# Binding a Tryptophan-Centred Strand Face on Acylphosphatase

## The tryptophan face

The most distinctive feature of this site is a tryptophan on a β-strand of acylphosphatase from Braconidae, a broad aromatic surface in a neighbourhood crowded with lysines. The binder is a nanobody, a single antibody domain that reaches its target mainly through three loops, CDR1, CDR2 and CDR3. Structures and outcomes alike are computed from predicted interfaces; none is measured in the laboratory.

Target sequence: MQNNIGLDFEVFGRVQGVFFRKYTQKKAEELFIKGWCMNTKEGSVVGRLEGDKQKIEEMKEWLRVTGSPQSSIVDVKFKNEQIIDKINYPNFAIKK

Starting nanobody sequence: EVQLVESGGGLVQAGGSLRLSCVASGITISDDALAWYRQPPGNERDWVATIVEDDLVYADSVKGRFTVSRDNAKNTLYLQMNSLEPEDTATYYCWDYAHSIWGQGTLVTVSS

A model of the two together, with the target as the first chain:
């Protein structure tokens, strides 16, 4: 049985103006994760991840401890995590 | 101080329609990524639909029946629900990704 997971995330810290969304997209593509990410007016990055359970766990770790080279991650929150029947996005998109 | 308040729920017969509203106060939600979730009685909260930029994404179970829209002048997110089925019975919540906040929910009951 396929174990697709969907979840929402928000990353806090120095994560805007440091190519964070571009590196997030690149990492998501590497892990076959679909969804989107977007800068908020409050200085964080939010988004949606949908993909294989094991790849999602790798992505969560990357968002906790790595990020883009110039970023400084203070905190990351994952919400609304659940098993999903299908992937709802065709790619991983950067939103503005 | 920041609040999302859902309204518009109620009892409706199968095949009927309802329009839910989610009004924000203490923040401006224009241009935010926003979503509707629902929690059927005794179950987990399930994703229903998301609006991000001008993109709308719907769960398969509601595609073609539900429509998300927003009115920035009223600081409000809407969910138009048509062709309602008993399986749509749930408390409906709005979610603001940028502020990580939920509303208190509005109950929708669909009877056959």
């Amino acid at each position: 049985m396929q174990n697709n997971i969907g979840l929402d995330f928000e990353v806090f810290g120095r994560v805007q103006g440091v190519f964070f969304r571009k590196y997030t997209q690149k990492k998501a593509e590497e892990l076959f994760i679909k969804g989107w990410c977007m800068n908020t007016k409050e200085g964080s990055v939010v988004g949606r991840l949908e993909g294989d359970k094991q790849k999602i766990e790798e992505m969560k770790e990357w968002l906790r401890v790595t990020g883009s080279p110039q970023s400084s991650i203070v905190d990351v929150k994952f919400k609304n995590e659940q098993i999903i029947d299908k992937i709802n996005y065709p790619n991983f998109a950067i939103k503005k | 101080e920041v609040q999302l308040v859902e309204s518009g729920g109620g009892l409706v017969q199968a095949g009927g329609s309802l329009r839910l509203s989610c009004v924000a106060s203490g923040i401006t939600i224009s241009d935010d990524a926003l979503a509707w979730y629902r929690q059927p009685p005794g179950n987990e909260r399930d994703w229903v639909a998301t609006i991000v930029e001008d993109d709308l994404v719907y769960a398969d179970s509601v595609k073609g029946r539900f429509t998300v829209s927003r009115d920035n002048a009223k600081n409000t997110l809407y969910l138009q629900m048509n062709s309602l089925e008993p399986e749509d019975t749930a408390t409906y919540y709005c979610w603001d990704y940028a502020h990580s906040i939920w509303g208190q929910g509005t109950l929708v009951t669909v009877s056959s």

Residues are numbered sequentially along each chain as shown. The tryptophan is target Trp36. In the starting model, three binder residues pack against it: Ala33 from CDR1, Val52 from CDR2 and Tyr97 from CDR3. Around this centre, the charges are uneven. Target Lys41 lies near CDR1, Lys95 and Lys96 near CDR2, and Lys79 near CDR3, while the acidic residues Asp8 and Glu10 also face CDR3. Binder Asp32 and Asp55 form salt bridges with Lys41 and Lys95, and binder Trp95 hydrogen-bonds to Asp8 while packing on Lys79. A binder here has to cover greasy surface and answer charge at the same time.

## CDR3 over the strands, CDR1 at the edge

In trial 1, engineered into the starting design, the paired Y97G and S100Q mutations are predicted to loosen binding to the target by a wide margin. In the parent sequence, Tyr97 packs on target Asp8, Trp36 and Val46, and Ser100 hydrogen-bonds to Glu10. With both changed, the model no longer settles on a reliable pose. Glycine has no side chain to cover Trp36, which probably contributes, although the pair leaves each share unresolved. The parent sequence stays.

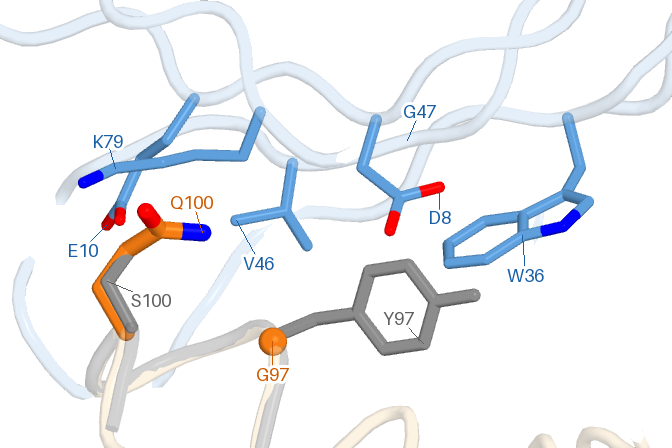
Close-up of Y97G and S100Q laid onto the earlier design's pose, with the old side chains gray, the new ones orange and target residues including Asp8, Glu10 and Trp36 blue. These views use one predicted model apiece and draw its polar contacts as dashes; a bond that most other predictions lack is treated as absent in the text.

In trial 2, Y97A together with S100G is likely a large setback. The same two CDR3 positions are involved, and the contacts to Asp8, Trp36, Val46 and Glu10 again cannot be placed with confidence. Alanine offers only a methyl group where tyrosine has a ring, so lost aromatic surface is a plausible reason here too. The parent sequence is unchanged.

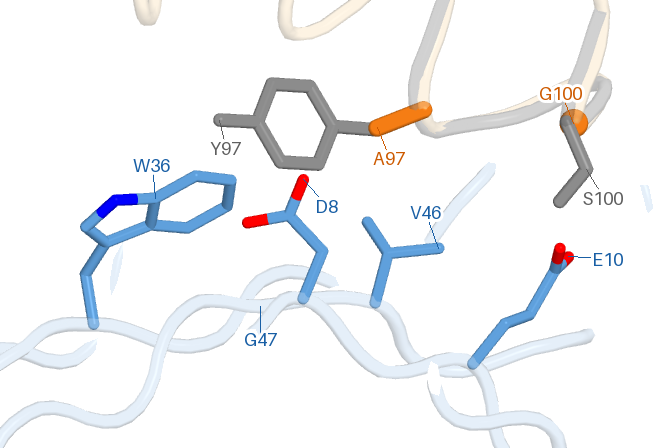
Close-up of Y97A and S100G laid onto the earlier design's pose, near target residues Asp8, Glu10, Trp36 and Val46.

In trial 3, owing to S30G, the complex is predicted to weaken. Ser30 sits in CDR1, where its backbone, not its side chain, hydrogen-bonds to target Lys41. Glycine still has a backbone that could make such a bond, but the variant's pose is uncertain. Glycine's extra flexibility may make the loop less ready to bind. The mutation is not carried forward.

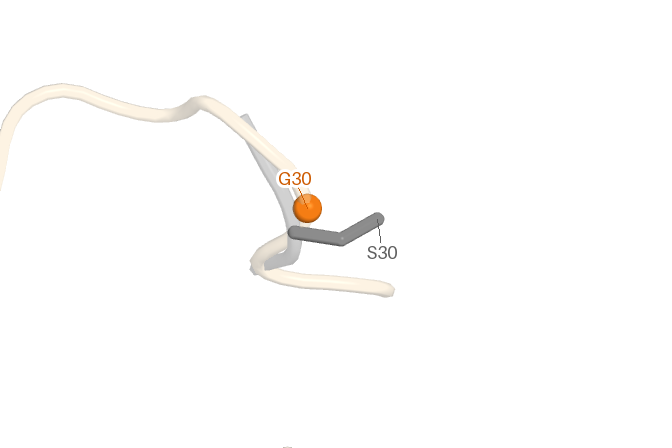
Close-up of S30G, with no target residue close enough to be drawn.

In trial 4, following D32Y and W95Q, this binder is predicted to bind the target much more weakly. Asp32, in CDR1, forms a salt bridge with target Lys41 in the parent sequence; Trp95, in CDR3, hydrogen-bonds to Asp8 and packs on Lys79. Neither replacement can be placed reliably. Glutamine is polar but lacks the broad ring system of tryptophan, a likely cost at position 95. The pair does not show which change matters more, and the parent sequence remains in place.

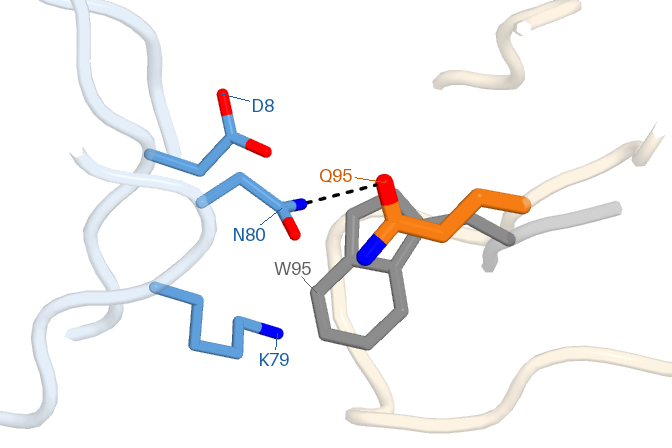
Close-up of W95Q, near target residues Asp8, Lys79 and Asn80.

## The lysine edge and the neighbouring loops

In trial 5, engineered into the parent sequence, the I29E mutation is predicted to tighten binding to the target. Ile29, in CDR1, has no steady target contact, whereas Glu29 packs against target Lys41. A negative side chain beside a positive one is a natural match, and this probably underlies the gain. Elsewhere, binder Asp32 now packs on Met38, while Tyr37 loses its packing on Asn80 and Tyr97 loses Val46. As the only mutation in the trial, I29E can take the credit. It is carried forward into a new parent sequence.

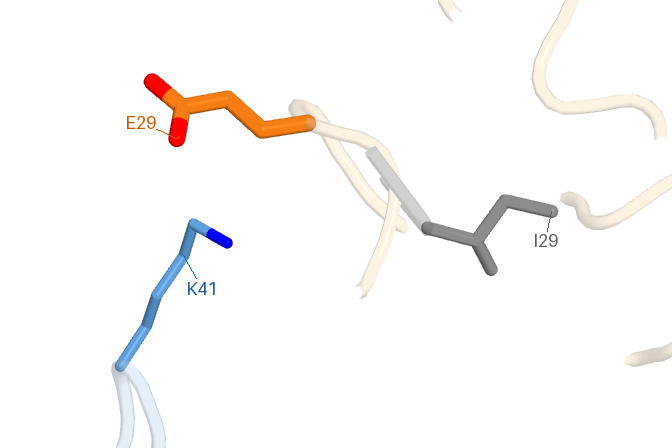
Close-up of I29E, with the old binder laid onto the new pose, near target residue Lys41.

In trial 6, D31Y with W95R is likely a large setback. Asp31, in CDR1, makes no steady contact with the target, so its contacts say little about its part in the result. Trp95 still bonds to Asp8 and packs on Lys79 in the parent sequence. Arginine gives up the aromatic surface and brings a positive charge near Lys79, an unfavourable pairing that may contribute. The new pose is not reliable, and neither mutation is kept.

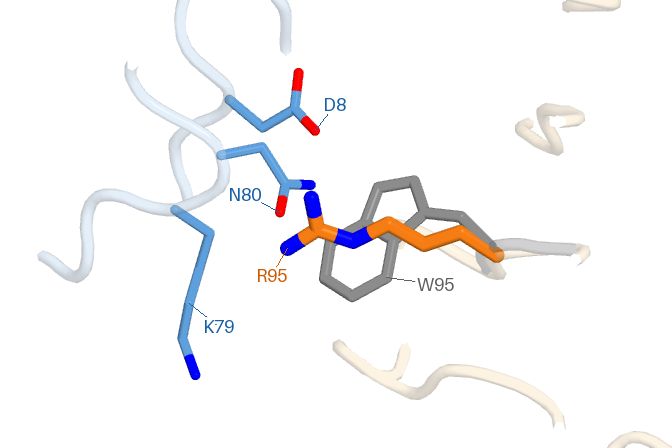
Close-up of W95R laid onto the earlier design's pose, near target residues Asp8, Lys79 and Asn80.

In trial 7, owing to V57S and W95Y, the complex is predicted to weaken greatly. Val57, in CDR2, packs on target Asn88 and Tyr89, and Trp95 keeps its role beside Asp8 and Lys79. Serine is smaller and more polar than valine, and tyrosine, though aromatic, is smaller than tryptophan. Lost packing surface could therefore explain the result at either position, but the model gives no dependable pose to confirm it. The parent sequence stands.

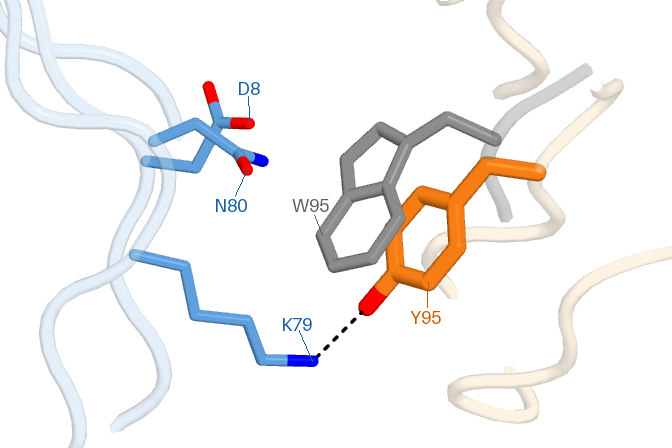
Close-up of W95Y, near target residues Asp8, Lys79 and Asn80.

In trial 8, following D55E, this binder is predicted to bind the target more weakly. Position 55 is in CDR2, and the salt bridge to target Lys95 appears both before and after the change. Glutamate carries the same charge on a side chain one carbon longer. The listed contacts do not explain the loss; the added length may simply suit the site less well. Asp55 is retained.

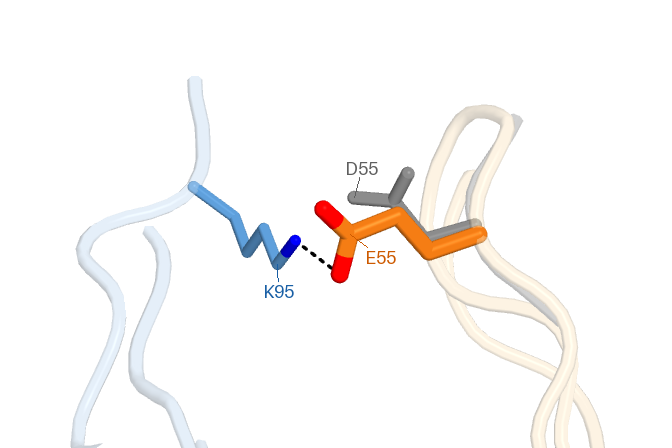
Close-up of D55E, near target residue Lys95.

## CDR2 and CDR3 together

In trial 9, engineered into the parent sequence, the E53D and A98Q mutations are predicted to loosen binding to the target. Glu53, in CDR2, packs on target Lys95 and Lys96, and its side chain hydrogen-bonds to the backbone of Lys96. The shorter Asp53 makes only slight contact with Met38, Lys95 and Lys96, so reduced reach is a reasonable explanation. In CDR3, both Ala98 and Gln98 pack on Thr40. Binder Ala33 also loses Met38, and His99 loses its hydrogen bond to Glu42. The two mutations cannot be separated, and neither is adopted.

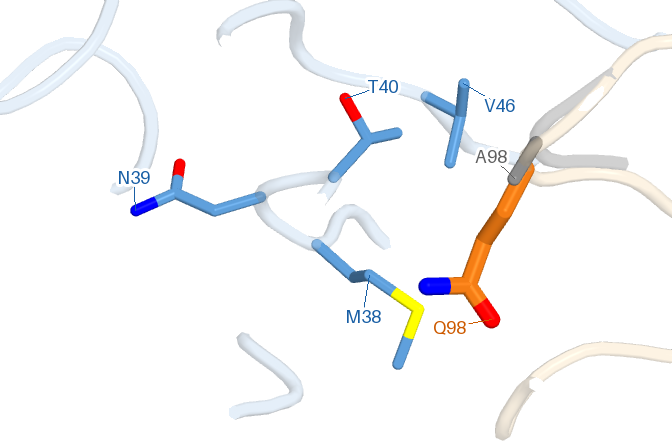
Close-up of A98Q, near target residues Met38, Asn39, Thr40 and Val46.

In trial 10, A98L with S100F is likely a large improvement. Both positions are in CDR3. Ala98 packs on target Thr40, while Leu98 packs on Met38. Ser100 makes only slight contact with Glu10, whereas Phe100 spreads over Asp8, Phe9, Glu10, Lys77 and Lys79. More hydrophobic surface is the likeliest reason, and it appears to outweigh the loss of Ala33's packing on Trp36 and Met38 and of Asp32's packing on Met38. Trp95 gains packing on Asp8 and Asn80, and Glu53 gains Met38. The mutations share the credit, and both enter the new parent sequence.

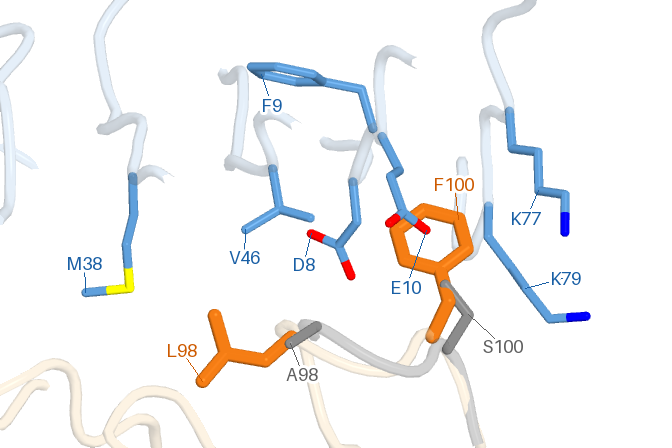
Close-up of S100F and A98L, near target residues including Asp8, Phe9, Glu10, Met38, Lys77 and Lys79.

In trial 11, owing to D32Q and D55Q, the complex is predicted to strengthen. In CDR1, residue 32 has only a slight contact with Met38 before and after. In CDR2, Asp55 gives up its salt bridge with Lys95, but Gln55 hydrogen-bonds to the same lysine and also packs on Tyr89. That extra packing may repay the lost charge. Ala33 regains Trp36 and Met38, and Val57 regains Asn88, while Glu44 loses its hydrogen bond to Gln82 and Trp95 loses Asn80. The individual contributions remain unknown. Both mutations are carried forward.

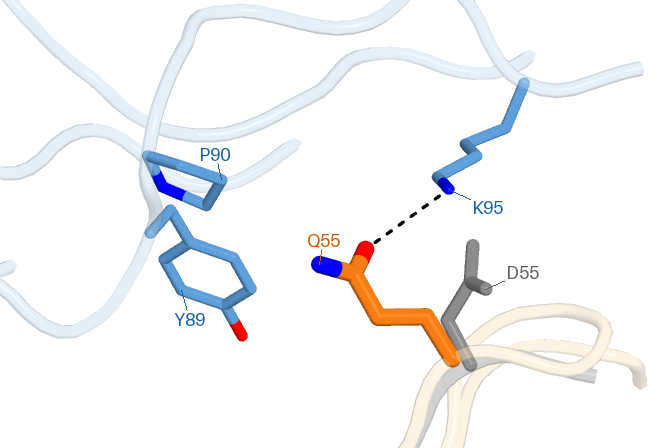
Close-up of D55Q, near target residues Tyr89, Pro90 and Lys95.

## The aromatic patch and its margins

In trial 12, following W95R and F100E, this binder is predicted to bind the target far more weakly. The parent sequence has two aromatic residues here: Trp95 on Asp8 and Lys79, and Phe100 across Asp8, Phe9, Glu10, Lys77 and Lys79. Both become charged, and the model finds no trustworthy arrangement. Losing two aromatic surfaces at once is the simplest inference, though the trial cannot divide the loss between them. The parent sequence remains.

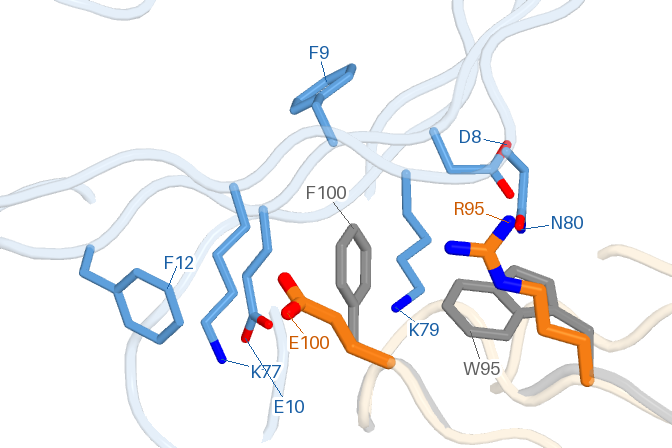
Close-up of F100E and W95R laid onto the earlier design's pose, near target residues including Asp8, Phe9, Glu10, Lys77 and Lys79.

In trial 13, engineered into the parent sequence, the T50W and L98V mutations are predicted to loosen binding to the target severely. Thr50, in CDR2, makes only slight contact with Tyr89, while Leu98, in CDR3, packs on Met38 and Thr40. Tryptophan is much bulkier than threonine and may not fit, and valine is shorter than leucine. Without a dependable pose, neither effect can be isolated. Thr50 and Leu98 stay.

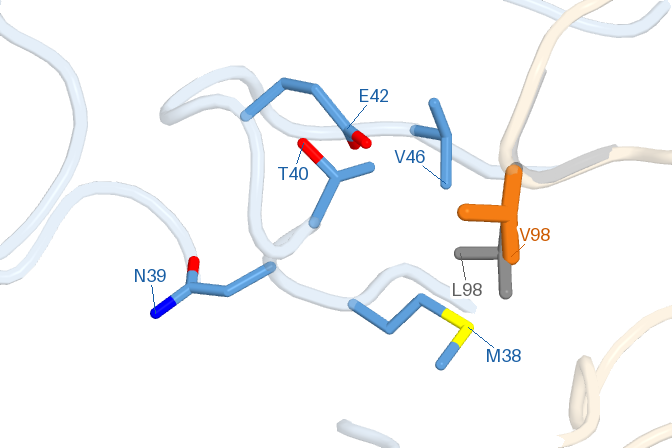
Close-up of L98V, near target residues Met38, Asn39, Thr40, Glu42 and Val46.

In trial 14, E29W is likely a setback. Glu29 now forms a salt bridge with target Lys41, and Trp29 has no steady target contact at all. The loss of the negative charge is the probable cause. Binder Ala33 also loses its packing on Met38. This mutation stands alone, so the result bears directly on position 29, where glutamate is retained.

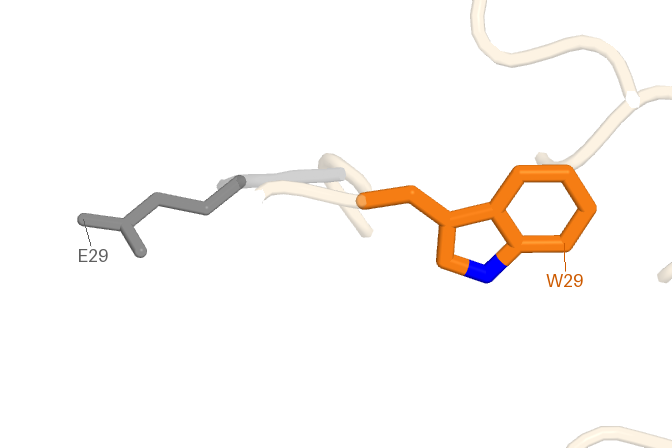
Close-up of E29W, with the old binder laid onto the new pose and no target residue close enough to be drawn.

## The centre of the site revisited

In trial 15, owing to A33I, the complex is predicted to weaken greatly. Ala33, in CDR1, packs on target Trp36 and Met38; Ile33 keeps only Trp36. The larger side chain probably crowds the centre, since neighbouring contacts shift as well. Glu53 gains a salt bridge with Lys95 but loses Met38 and its hydrogen bond to the Lys96 backbone, and Gln55 loses its hydrogen bond to Lys95. Ala33 stays.

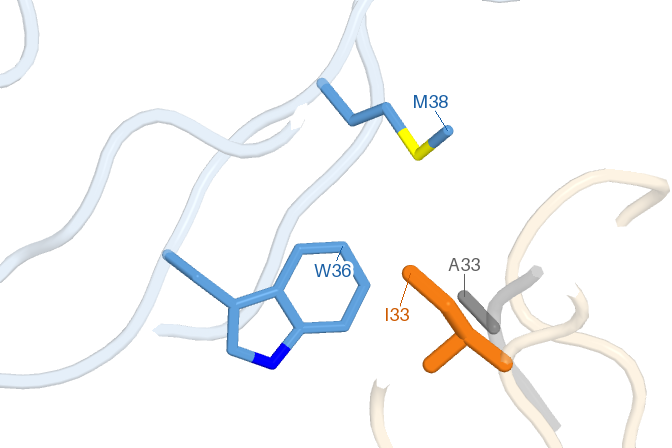
Close-up of A33I, near target residues Trp36 and Met38.

In trial 16, following V57S and L98F, this binder is predicted to bind the target much more weakly. Val57 packs on Asn88 and Tyr89, and Leu98 on Met38 and Thr40. Serine offers less hydrophobic surface, while phenylalanine is bulkier than leucine and may not fit. No reliable pose emerges, and the two effects remain entangled. The parent sequence is kept.

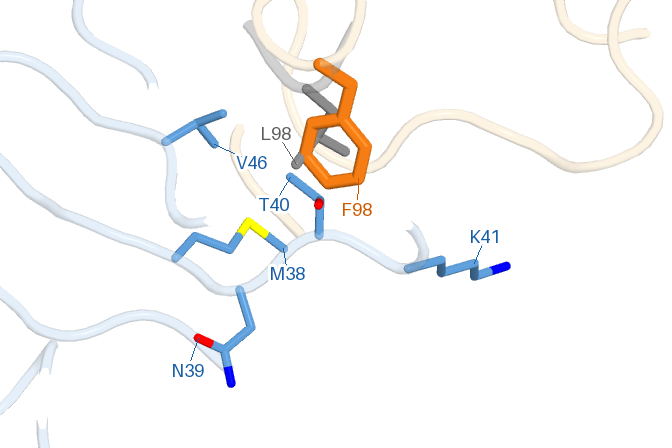
Close-up of L98F, near target residues Met38, Asn39, Thr40, Lys41 and Val46.

In trial 17, engineered into the parent sequence, the E53Y and Y97F mutations are predicted to preserve binding to the target at about the same strength. Tyr53 gives up the side-chain hydrogen bond to the Lys96 backbone but packs on Lys96 as well as Met38 and Lys95. Phe97 keeps the packing on Asp8 and Trp36, which suggests that the ring matters more than the hydroxyl. Small opposing effects could still cancel. With no clear gain, the parent sequence is not replaced.

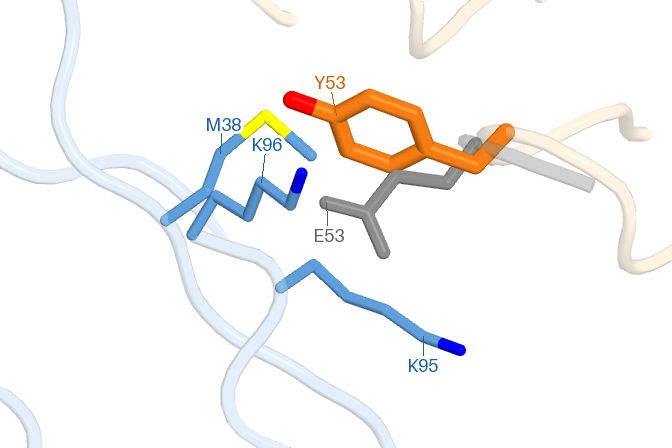
Close-up of E53Y, near target residues Met38, Lys95 and Lys96.

## The complete interface

The overall best is the parent sequence formed in trial 11. It carries I29E, D32Q, D55Q, A98L and S100F, and is predicted to bind far better than the starting design.

Final nanobody sequence: EVQLVESGGGLVQAGGSLRLSCVASGITESDQALAWYRQPPGNERDWVATIVEDQLVYADSVKGRFTVSRDNAKNTLYLQMNSLEPEDTATYYCWDYLHFIWGQGTLVTVSS

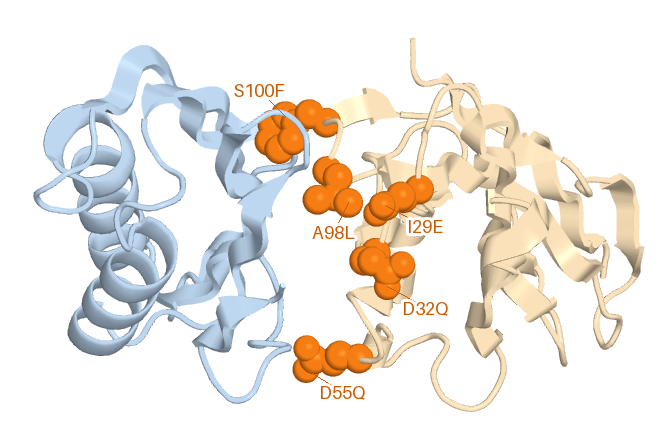
The whole final complex, with the target pale blue, the binder pale orange and the side chains that differ from the start shown as orange spheres.

## What this target wants from a binder

The predictions favor an aromatic and hydrophobic CDR3 laid over the strands. Position 97 wants an aromatic ring on Trp36: tyrosine serves, phenylalanine appears tolerated, and glycine and alanine accompany large losses. Position 95 favors tryptophan; glutamine, arginine and tyrosine all fare far worse, though always beside a second mutation. Leucine at 98 and phenylalanine at 100 arrive together with a large gain, so their separate values are unknown. Alternatives at these positions were also tested only in pairs.

Near the lysines, the predictions favor chemistry matched to each place. Position 29 wants a negative charge facing Lys41, the best-isolated lesson here, since glutamate outperforms both isoleucine and tryptophan. At position 55, glutamine is favored, with the caveat that it arrives alongside D32Q; glutamate is worse than aspartate there even with its salt bridge intact. Position 53 accepts glutamate and perhaps tyrosine, both long enough to reach the lysines, while the shorter aspartate appears in a weaker pair.

Finally, the centre needs a small residue. Alanine at 33 fits between Trp36 and Met38, and isoleucine alone brings a large predicted loss. Serine at 30 is preferred to glycine, and valine at 57 looks better than serine, though that last change is never tested alone. The predictions advise against stripping aromatic rings from CDR3, adding bulk at position 33, or giving up the negative charge beside Lys41.